# Side-chain swaps in a minibinder for kynurenine 3-monooxygenase

The target is kynurenine 3-monooxygenase from an uncultured bacterium, possibly a single domain of it.

Target sequence: MNLLNNKKVTIIGGGPVGLTMAKLLQQIDIDVTVYERDKDRQARIFGGTLDLHKTSGQEAMKKAGLLKAYYDLALPMGVNIADEKGNILSVQNVTPENRFDNPEINRNDLRAILLNSLENDTVIWDRKLVMLEPDKEKWTLTFEDKPSETADLVIIDSACASLP

Starting binder: MVVVMTEDGLVLFLDPSTEDFEEQIEEVREALEPFGVDDPVREAILVVMKMAADESPGEYDPEERRRS

A model of the two together, with the target as the first chain:
């Protein structure tokens, strides 16, 4: 079926990209674990909101079966494009036809949508990766003040680029 | 986003704003060749790479396209 069948996949980083990757892999029955450096599920993500676009992030959410959940919590936004003098060059008000083009969602709401969709115990919290080493045909992951783990494949979310 | 393929491929997407970001993307595409065009693992990785651009649009500048 696929090259990851019977392999253990580890994702480093529980941001939107890492969690969406975990969801998509679980949908095809791949064994996946996510390690996140935040202490627990209640930790707040700083950085405000983001908007997913139809040909990119919304496509990922659609494949994950979560597009409706995203639309339920996101806010449709109009667009005013202005030059540096403040002159309005373009105005696009929210309409029934464009309300889902790129609505904005709070990052914590998006994390909750994704976390609620994952199998129980998929995310292991309080895990800061400090070293990644090849070990024969596997990888050894070393976490700060935690036991090491192994994985056949490691996916690292660049938003968690605190790696050495 | 960093994608680590099986025993031959640790592919790191460490920072979209780096000079070697396009090389990192190409390494991912090469590592995905064994999956084929319609393989769901390949599609999952590629669509999540697109999502990463939404998360940090001002830091990603593929080729000569720029965001202000």
């Amino acid at each position: 079926m696929n090259l990851l069948n019977n392999k253990k996949v580890t994702i480093i980083g529980g941001g939107p990209v890492g969690l969406t990757m975990a969801k998509l892999l679980q949908q095809i029955d791949i064994d996946v674990t996510v390690y996140e450096r935040d202490k627990d599920r209640q930790a707040r993500i700083f950085g405000g909101t983001l908007d997913l676009h139809k040909t990119s992030g919304q496509e990922a959410m659609k494949k994950a079966g979560l597009l409706k959940a995203y639309y339920d919590l996101a806010l449709p936004m109009g667009v005013n494009i202005a030059d540096e003098k403040g002159n309005i060059l373009s105005v696009q008000n929210v309409t029934p036809e464009n309300r889902f083009d790129n609505p904005e969602i709070n990052r914590n709401d998006l994390r909750a949508i994704l976390l609620n969709s994952l199998e129980n115990d998929t995310v292991i919290w309080d895990r800061k990766l400090v070293m990644l080493e090849p070990d024969k045909e596997k990888w050894t992951l070393t976490f700060e003040d935690k036991p090491s783990e192994t994985a056949d494949l490691v996916i690292i979310d660049s938003a968690c680029a605190s790696l050495p | 986003m960093v994608v680590v393929m099986t025993e031959d491929g640790l592919v790191l997407f460490l920072d979209p704003s780096t000079e070697d970001f396009e090389e990192q993307i190409e390494e991912v595409r090469e590592a995905l060749e064994p999956f084929g065009v319609d393989d769901p693992v390949r599609e999952a990785i590629l669509v999540v790479m697109k999502m990463a651009a939404d998360e940090s649009p001002g830091e990603y500048d593929p080729e000569e396209r720029r965001r202000s």

Nothing here is measured: all structures and binding outcomes are computational predictions.

## Met1 to Phe, Val4 to Ile, Met51 to Ile

Could these swaps give the binder a tighter hold?

Result: No, the predicted hold stays similar, and the starting design remains. In the binder's second helix, Ile51 trades target Leu52 and Gly57 for Val17. Binder Phe1 loses a backbone hydrogen bond to target Ser158, and Ile4, in the binder's first strand, makes no lasting contact.

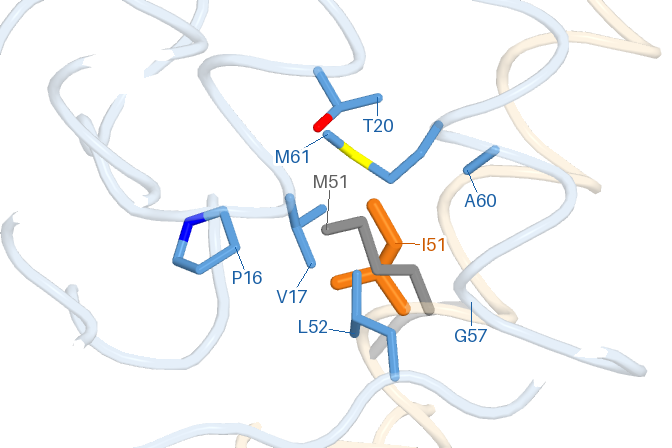
Met51 to Ile, old side chain gray and new orange, with target residues including Pro16, Val17 and Thr20 in blue. In every panel, a dashed line is a polar contact in that particular model; some don't hold up in repeat predictions, and the text doesn't count them.

## Leu10 to Tyr, Asp39 to Ile, Met51 to Gln, Asp54 to His

Do these swaps improve binding, or are they a liability?

Result: They are a large predicted liability and are dropped. The variant cannot be placed reliably on the target. Binder positions 10 and 39 were peripheral, so the likelier causes are making the well-packed Met51 polar and removing Asp54, a loop residue that hydrogen-bonded to target His53, Ser56 and Gly57.

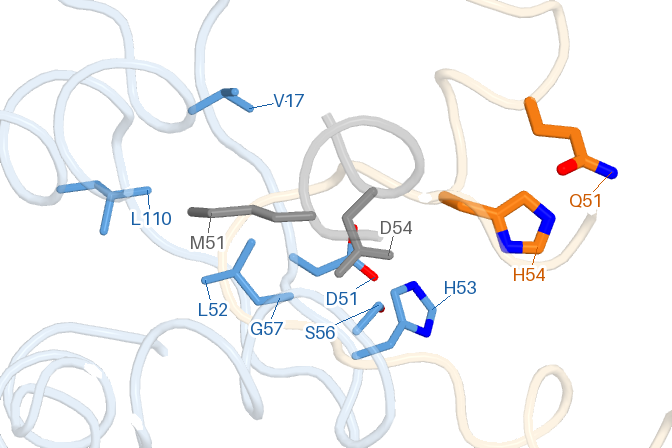
Asp54 to His and Met51 to Gln, overlaid on the earlier pose near target Leu52, His53 and Ser56.

## Met5 to Tyr, Val37 to Tyr, Pro40 to Arg, Pro57 to Glu

Is this variant at least as good as the best design so far?

Result: Yes, it is predicted to surpass it, and all four swaps carry forward. In the first strand, Met5 only grazed the target. Tyr5 lies against target Leu132, Trp139, Val154 and Ile156, a hydrophobic patch suited to a ring, and pairs backbones with Val154. The binder's loop residue Tyr37 gains target Leu4, Lys7 and Leu153. Its Arg40 keeps target Ile28 and its Glu57 skims target His53, so the tyrosines probably contribute most.

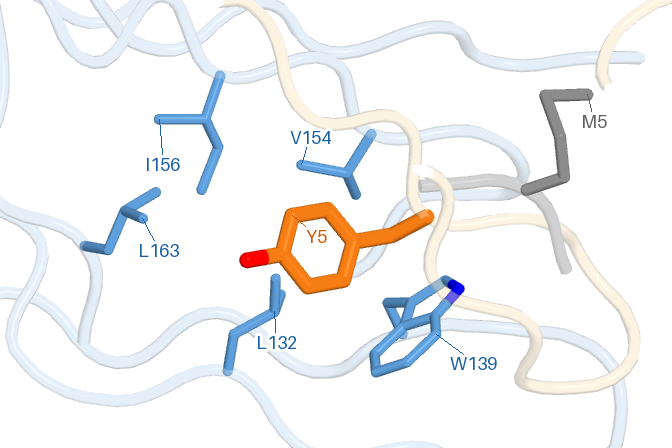
Met5 to Tyr near target Leu132, Trp139 and Val154, with the old binder overlaid on the new pose.

## Val3 to Thr, Tyr5 to Phe, Tyr37 to Val, Gly58 to Val

Might these swaps make a weaker binder?

Result: Yes, it is predicted to be weaker, so they are discarded. Binder Val37 gives up the tyrosine's packing, and the more polar Thr3 loses target Leu163. Phe5 still covers the hydrophobic patch but lacks the backbone hydrogen bond to target Trp139. The binder's Val58 finds no steady partner.

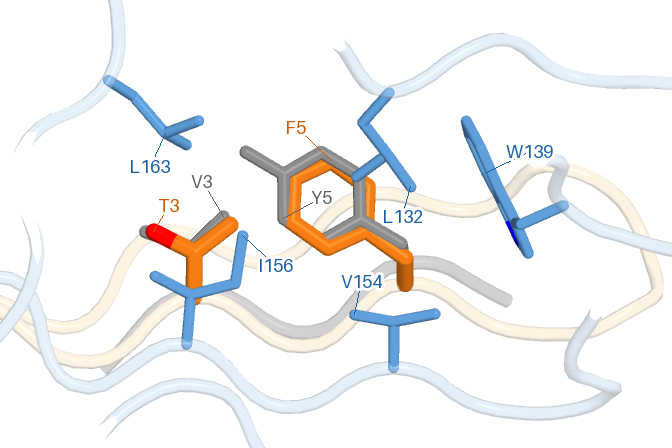
Tyr5 to Phe and Val3 to Thr beside target Trp139, Ile156 and Leu163.

## Tyr5 to Ser, Glu7 to Thr, Ala44 to Ile, Arg67 to Val

Is binding better after these swaps, or not?

Result: It is computed to be worse, and none is kept. Small, polar Ser5 leaves the hydrophobic patch, and Thr7, in the following loop, loses the salt bridge to target Lys7. These losses seem to outweigh binder Ile44 reaching target Leu25 and Ile28. Binder position 67 stays out of contact.

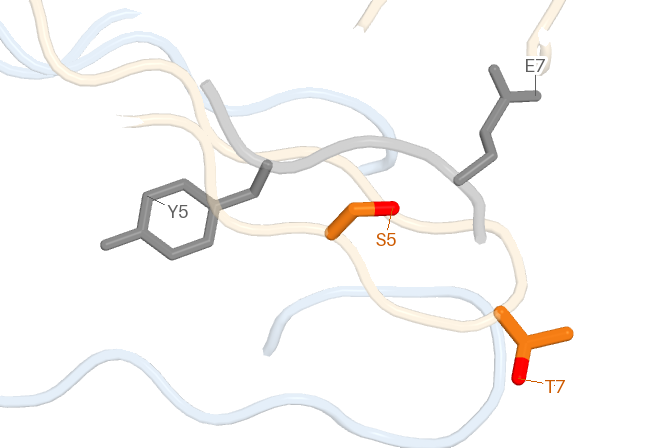
Tyr5 to Ser and Glu7 to Thr, with the old binder overlaid on the new pose and no target residue near enough to draw.

## Val2 to Pro, Val3 to Met, Gly36 to Pro, Asp61 to Ser

Could this combination tighten the hold?

Result: No, the modelled hold is looser, and the variant is set aside. Binder positions 2 and 3 disengage, breaking the backbone pairing with target Ile156. Proline lacks an amide hydrogen and may disrupt this strand. In the binder's loops, Pro36 meets target Leu3, while Ser61 stays unengaged.

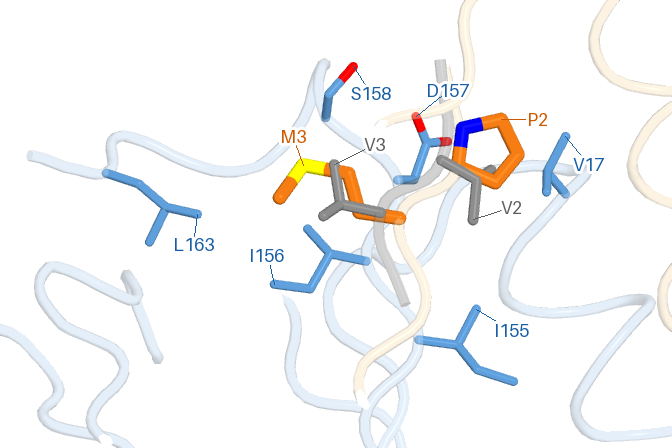
Val3 to Met and Val2 to Pro near target Ile155, Ile156 and Leu163.

## Leu10 to Gly, Glu55 to Arg

Is this pair an improvement or a liability?

Result: It improves predicted binding, and both swaps stay. The binder's loop residue Glu55 formed a salt bridge with target Arg107 but sat near the target's negative Asp157. Arg55 reverses this, bridging to Asp157 near the like-charged Arg107, and also meets target Val17. That may be the better trade, although Gly10, which like the leucine only brushes target Trp139, could contribute.

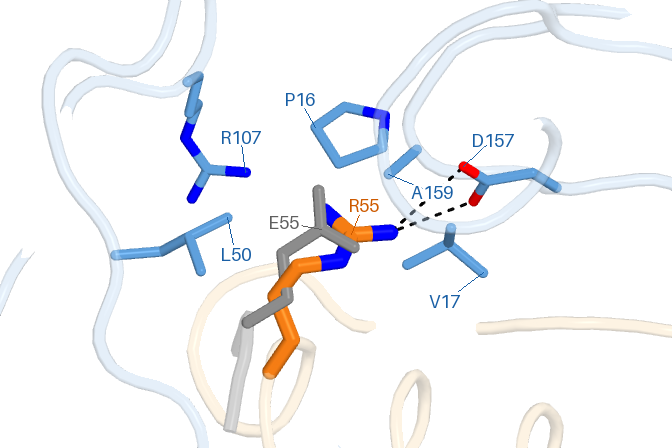
Glu55 to Arg with target Val17, Arg107 and Asp157.

## Glu7 to Pro, Tyr37 to Val

Does this variant clear the bar set by the best design so far?

Result: No, it is predicted to fall short and is dropped. Binder Pro7 exchanges the salt bridge to target Lys7 for glancing contacts, and the shorter Val37 no longer reaches target Leu153. Either loss could be responsible.

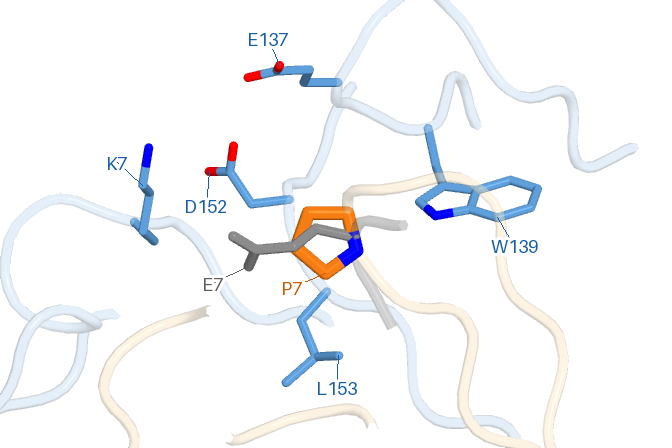
Glu7 to Pro near target Lys7, Trp139 and Asp152.

## Val4 to His, Ile45 to Val, Arg55 to Leu, Glu64 to Lys

Would these swaps weaken the binder?

Result: Yes, weaker binding is predicted, so none stays. Polar His4 loses the valine's packing against target Leu153 and Ile155, and nearby backbone bonds to target Ile156 and Ser158 disappear. Binder Leu55 finds hydrophobic partners but cannot bridge to target Asp157. The binder's Val45 keeps target Met21, and its Lys64 remains unengaged.

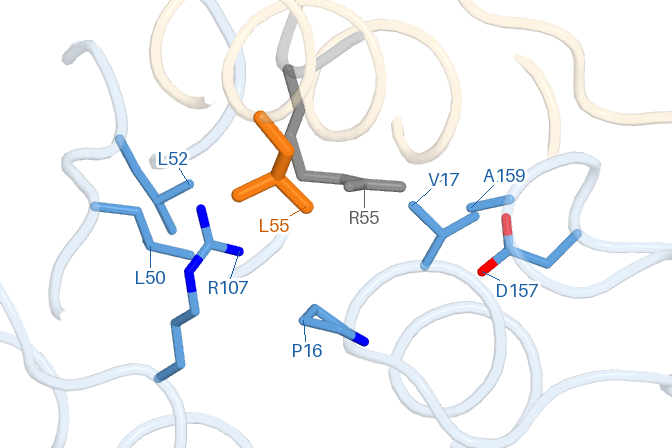
Arg55 to Leu near target Pro16, Leu50, Leu52 and Asp157.

## Val4 to Ile, Tyr5 to Phe

Is binding better after these two swaps?

Result: Not better; it is about unchanged in the prediction, so Val4 and Tyr5 remain. Both new strand residues keep their predecessors' contacts, including the backbone hydrogen bond to target Trp139. This suggests that the tyrosine's ring matters more than its hydroxyl.

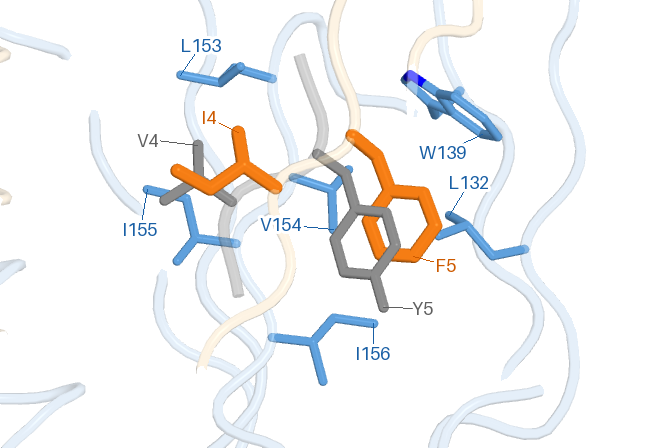
Tyr5 to Phe and Val4 to Ile against target Trp139, Leu153, Val154 and Ile155.

## Tyr5 to Ile, Ala44 to Gly

Could this pair give a tighter hold?

Result: No, a far looser hold is predicted, and the pair is rejected. No dependable bound arrangement emerges. Branched Ile5 may fit the ring's patch poorly, while Gly44 removes the methyl group that met target Leu24 and may destabilize the binder's second helix.

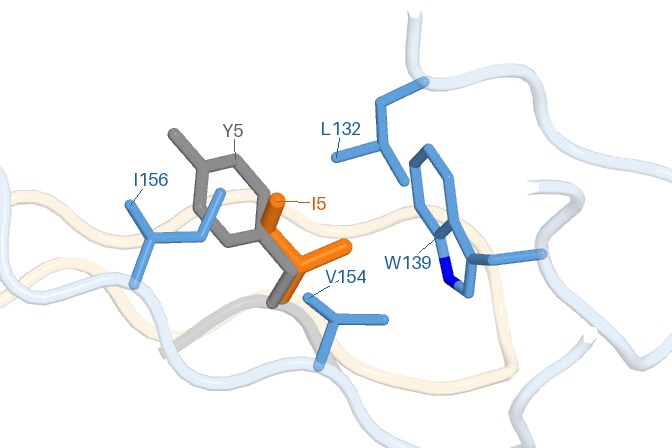
Tyr5 to Ile with target Leu132, Trp139, Val154 and Ile156.

## Val3 to Phe, Glu7 to Arg

Do these swaps help binding or hinder it?

Result: They are predicted to hinder it and are dropped. Binder Phe3 adds packing against target Ser158 and Leu163. Arg7 leaves target Lys7 for the target's acidic Glu137 and Asp152. The pose shifts, and losing the salt bridge and binder Tyr5's hydrogen bond to target Trp139 may offset the gains, though the contacts give no clear explanation.

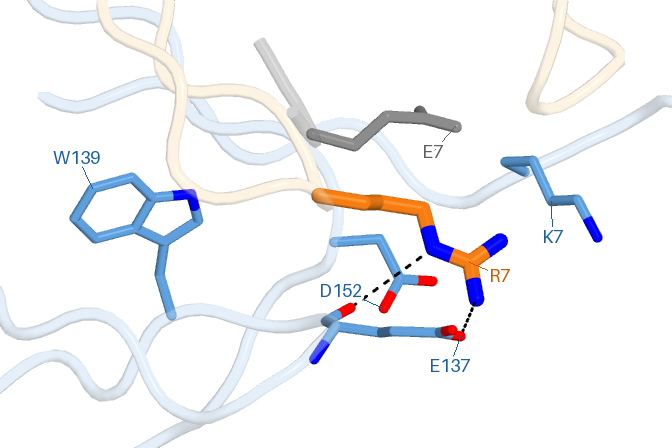
Glu7 to Arg near target Lys7, Glu137 and Asp152.

## Val47 to Leu, Arg67 to Ser

Does this variant at least equal the best design so far?

Result: Yes, it roughly matches it in predicted binding, without replacing it. On the second helix, the longer Leu47 keeps target Ser56, Glu59 and Ala60 and adds Lys63, so this site appears to have spare room. Binder position 67 still has no stable contact.

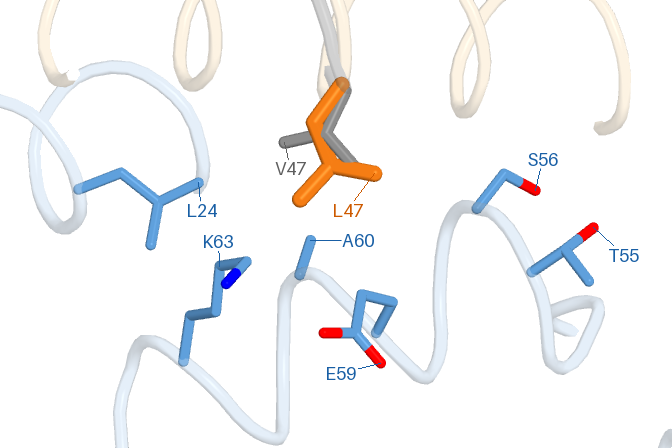
Val47 to Leu beside target Ser56, Glu59, Ala60 and Lys63.

## Tyr5 to Val, Ile45 to Phe

Is binding better with this pair, or not?

Result: It is predicted to be worse, and neither swap stays. Binder Val5 retains its backbone pairing but stops packing against target Val154 and Ile156. On the second helix, Phe45 adds target Ile155, apparently too little to compensate for the missing ring at position 5.

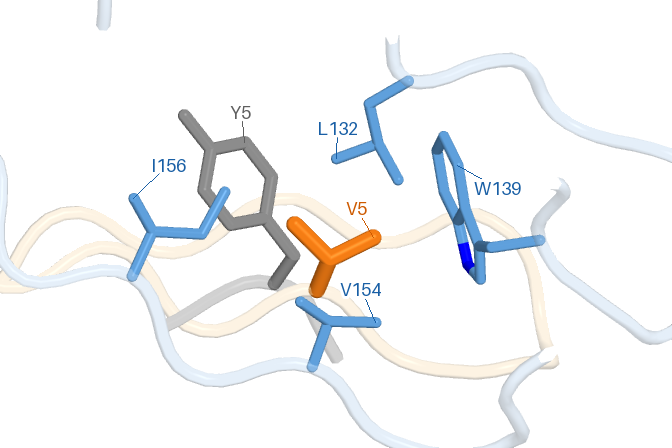
Tyr5 to Val with target Leu132, Trp139, Val154 and Ile156.

## Tyr37 to Ile, Arg40 to Tyr, Val48 to Ser, Arg55 to Trp

Do these four swaps leave binding better?

Result: No, computed binding is far worse, and all are discarded. Binder Ser48 puts a hydroxyl against the target's largely hydrophobic Val17, Thr20 and Met21, which is probably costly. Bulky Trp55 gains packing but loses the bridge to target Asp157. As the pose shifts, binder Ile37 trades target Leu153 for Ile30, while binder Tyr40 keeps target Ile28.

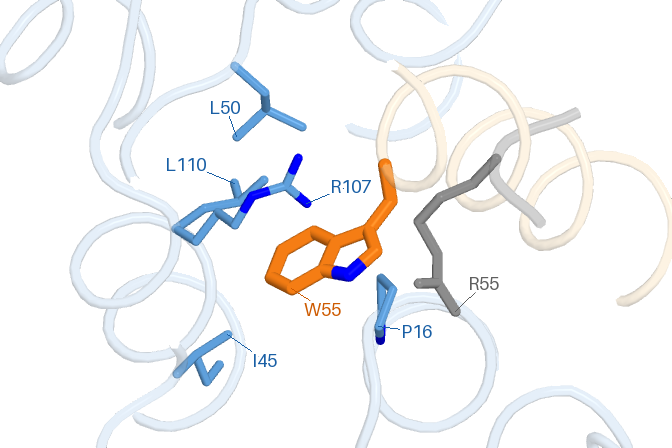
Arg55 to Trp near target Pro16, Leu50 and Arg107, with the old binder overlaid on the new pose.

## Glu7 to Pro, Val41 to Ile

Could these swaps tighten the binder's hold?

Result: Yes, the predicted hold is tighter, and both carry forward. On the second helix, Ile41 keeps target Ile30 and trades Ile28 for Leu25, perhaps filling this hydrophobic surface better. Binder Pro7 again gives up the salt bridge to target Lys7, which suggests that Val37 was the burden in the earlier Pro7 variant.

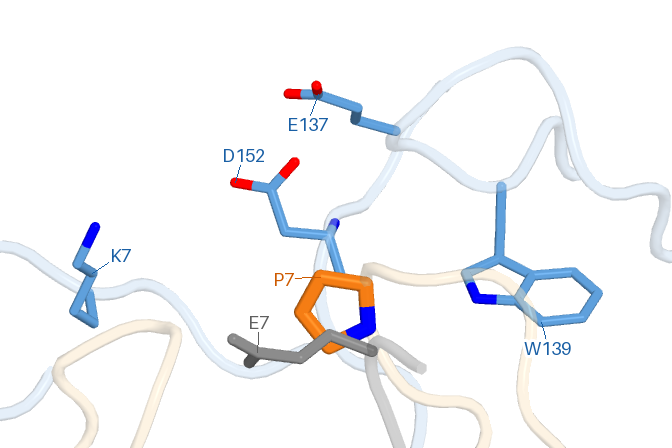
Glu7 to Pro near target Lys7, Glu137, Trp139 and Asp152.

## Arg40 to Phe, Arg55 to Lys, Arg66 to Glu

Does replacing these arginines improve binding, or is it a liability?

Result: It is a large predicted liability, so the arginines stay. Binder Lys55 loses the bridge to target Asp157 and sits near the target's positive Arg107, where repulsion is plausible. The binder's Phe40 keeps target Ile28 and its Glu66 has no steady partner, so the contacts may not explain the whole drop.

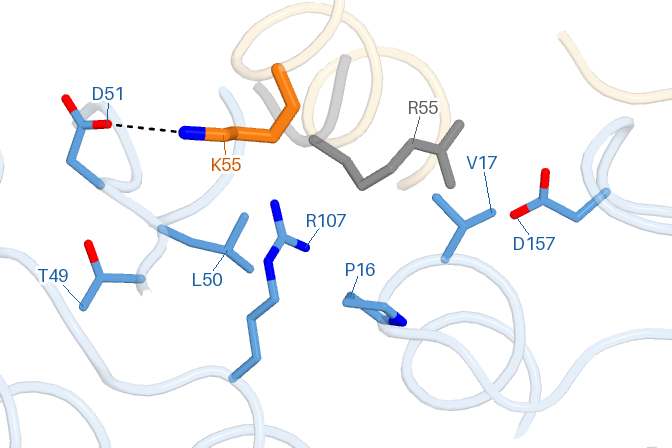
Arg55 to Lys with target Leu50, Arg107 and Asp157.

## Val3 to Trp, Gly36 to Val

Does this variant measure up to the best design so far?

Result: No, it falls short in the prediction and is set aside. Binder Trp3 keeps the backbone bond to target Ile156 but gains no packing for its bulk. Val36 makes no lasting contact, and its neighbor Tyr37 loses target Lys7 and Leu153, perhaps because this binder loop needs glycine's flexibility.

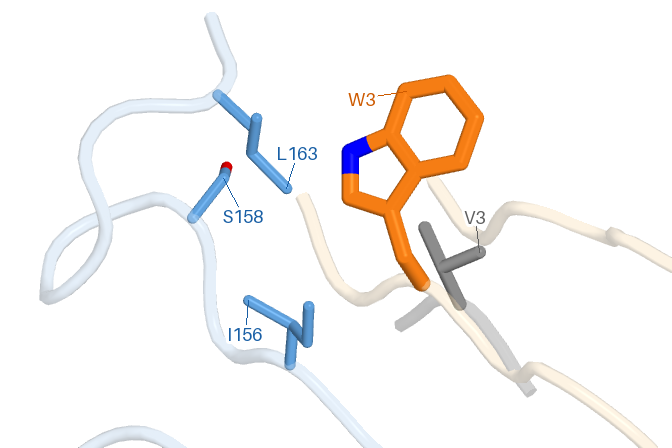
Val3 to Trp beside target Ile156, Ser158 and Leu163.

## Ile45 to Val, Val48 to Gly, Gly58 to Ala

Might these swaps make the binder weaker?

Result: Not weaker; it is predicted to be stronger, and all three are kept. Binder Val45 holds target Met21 but loses Ile155, Gly48 only skims the valine's former partners, and Ala58 brushes target Gly47. Smaller side chains may let the helix settle differently, since binder Ala44 gains target Leu25 and binder Met51 gains target Thr20 and Gly57. Binder Arg55 loses its salt bridge, so that bond appears dispensable here.

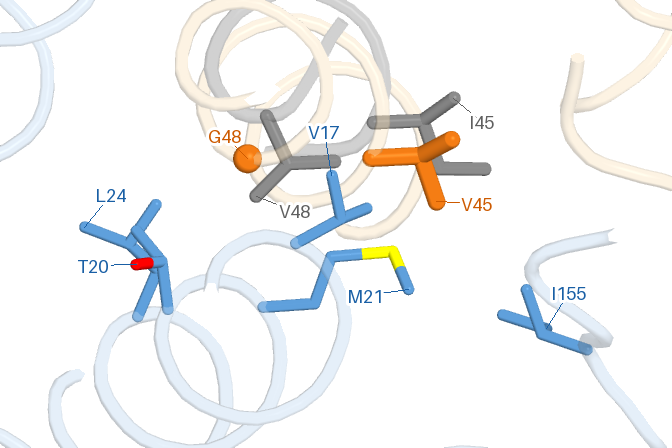
Val48 to Gly and Ile45 to Val facing target Val17, Thr20, Met21 and Leu24.

## What the target wants from a binder

That last variant is the best overall, with far better predicted binding than the start and a confidently modelled interface.

Final binder: MVVVYTPDGGVLFLDPSTEDFEEQIEEVREALEPFGYDDRIREAVLVGMKMAADRSEAEYDPEERRRS

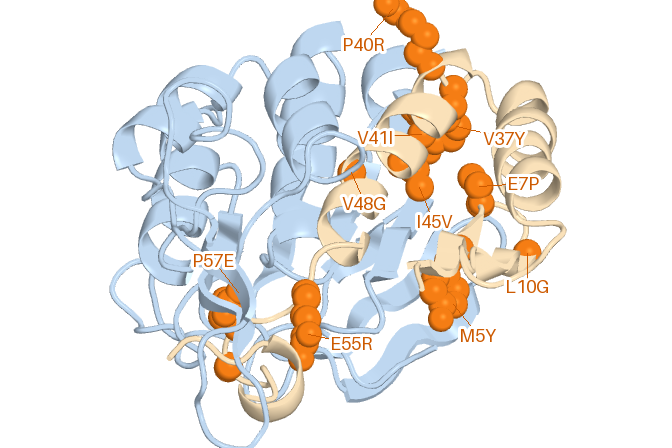
The final complex, target pale blue and binder pale orange, with side chains that differ from the start as orange spheres.

Because the swaps come in groups, preferences at single positions are inferences. The predictions favor a first strand that pairs backbones with target Val154, Ile156 and Ser158. It does best with valine at position 3, valine or isoleucine at 4, and an aromatic ring at 5 for the patch around target Trp139. In the loop between the binder's helices, they favor Gly36 and Tyr37, whose ring reaches target Lys7 and Leu153.

Along the second helix, they favor fit over bulk: Ile41, Ala44, Val45 and Gly48 face the target's hydrophobic surface from Val17 to Ile30. Beyond them, binder Met51 packs broadly, and binder Asp54 hydrogen-bonds to target His53, Ser56 and Gly57. Arginine fares best at binder position 55, though its salt bridge cannot be the whole reason.

The predictions argue against nonaromatic residues at binder position 5, proline or polar swaps early in the first strand, and smaller side chains at 37. Polar replacements at 48 or 51 and the loss of Asp54 also appear only in variants predicted to bind far worse.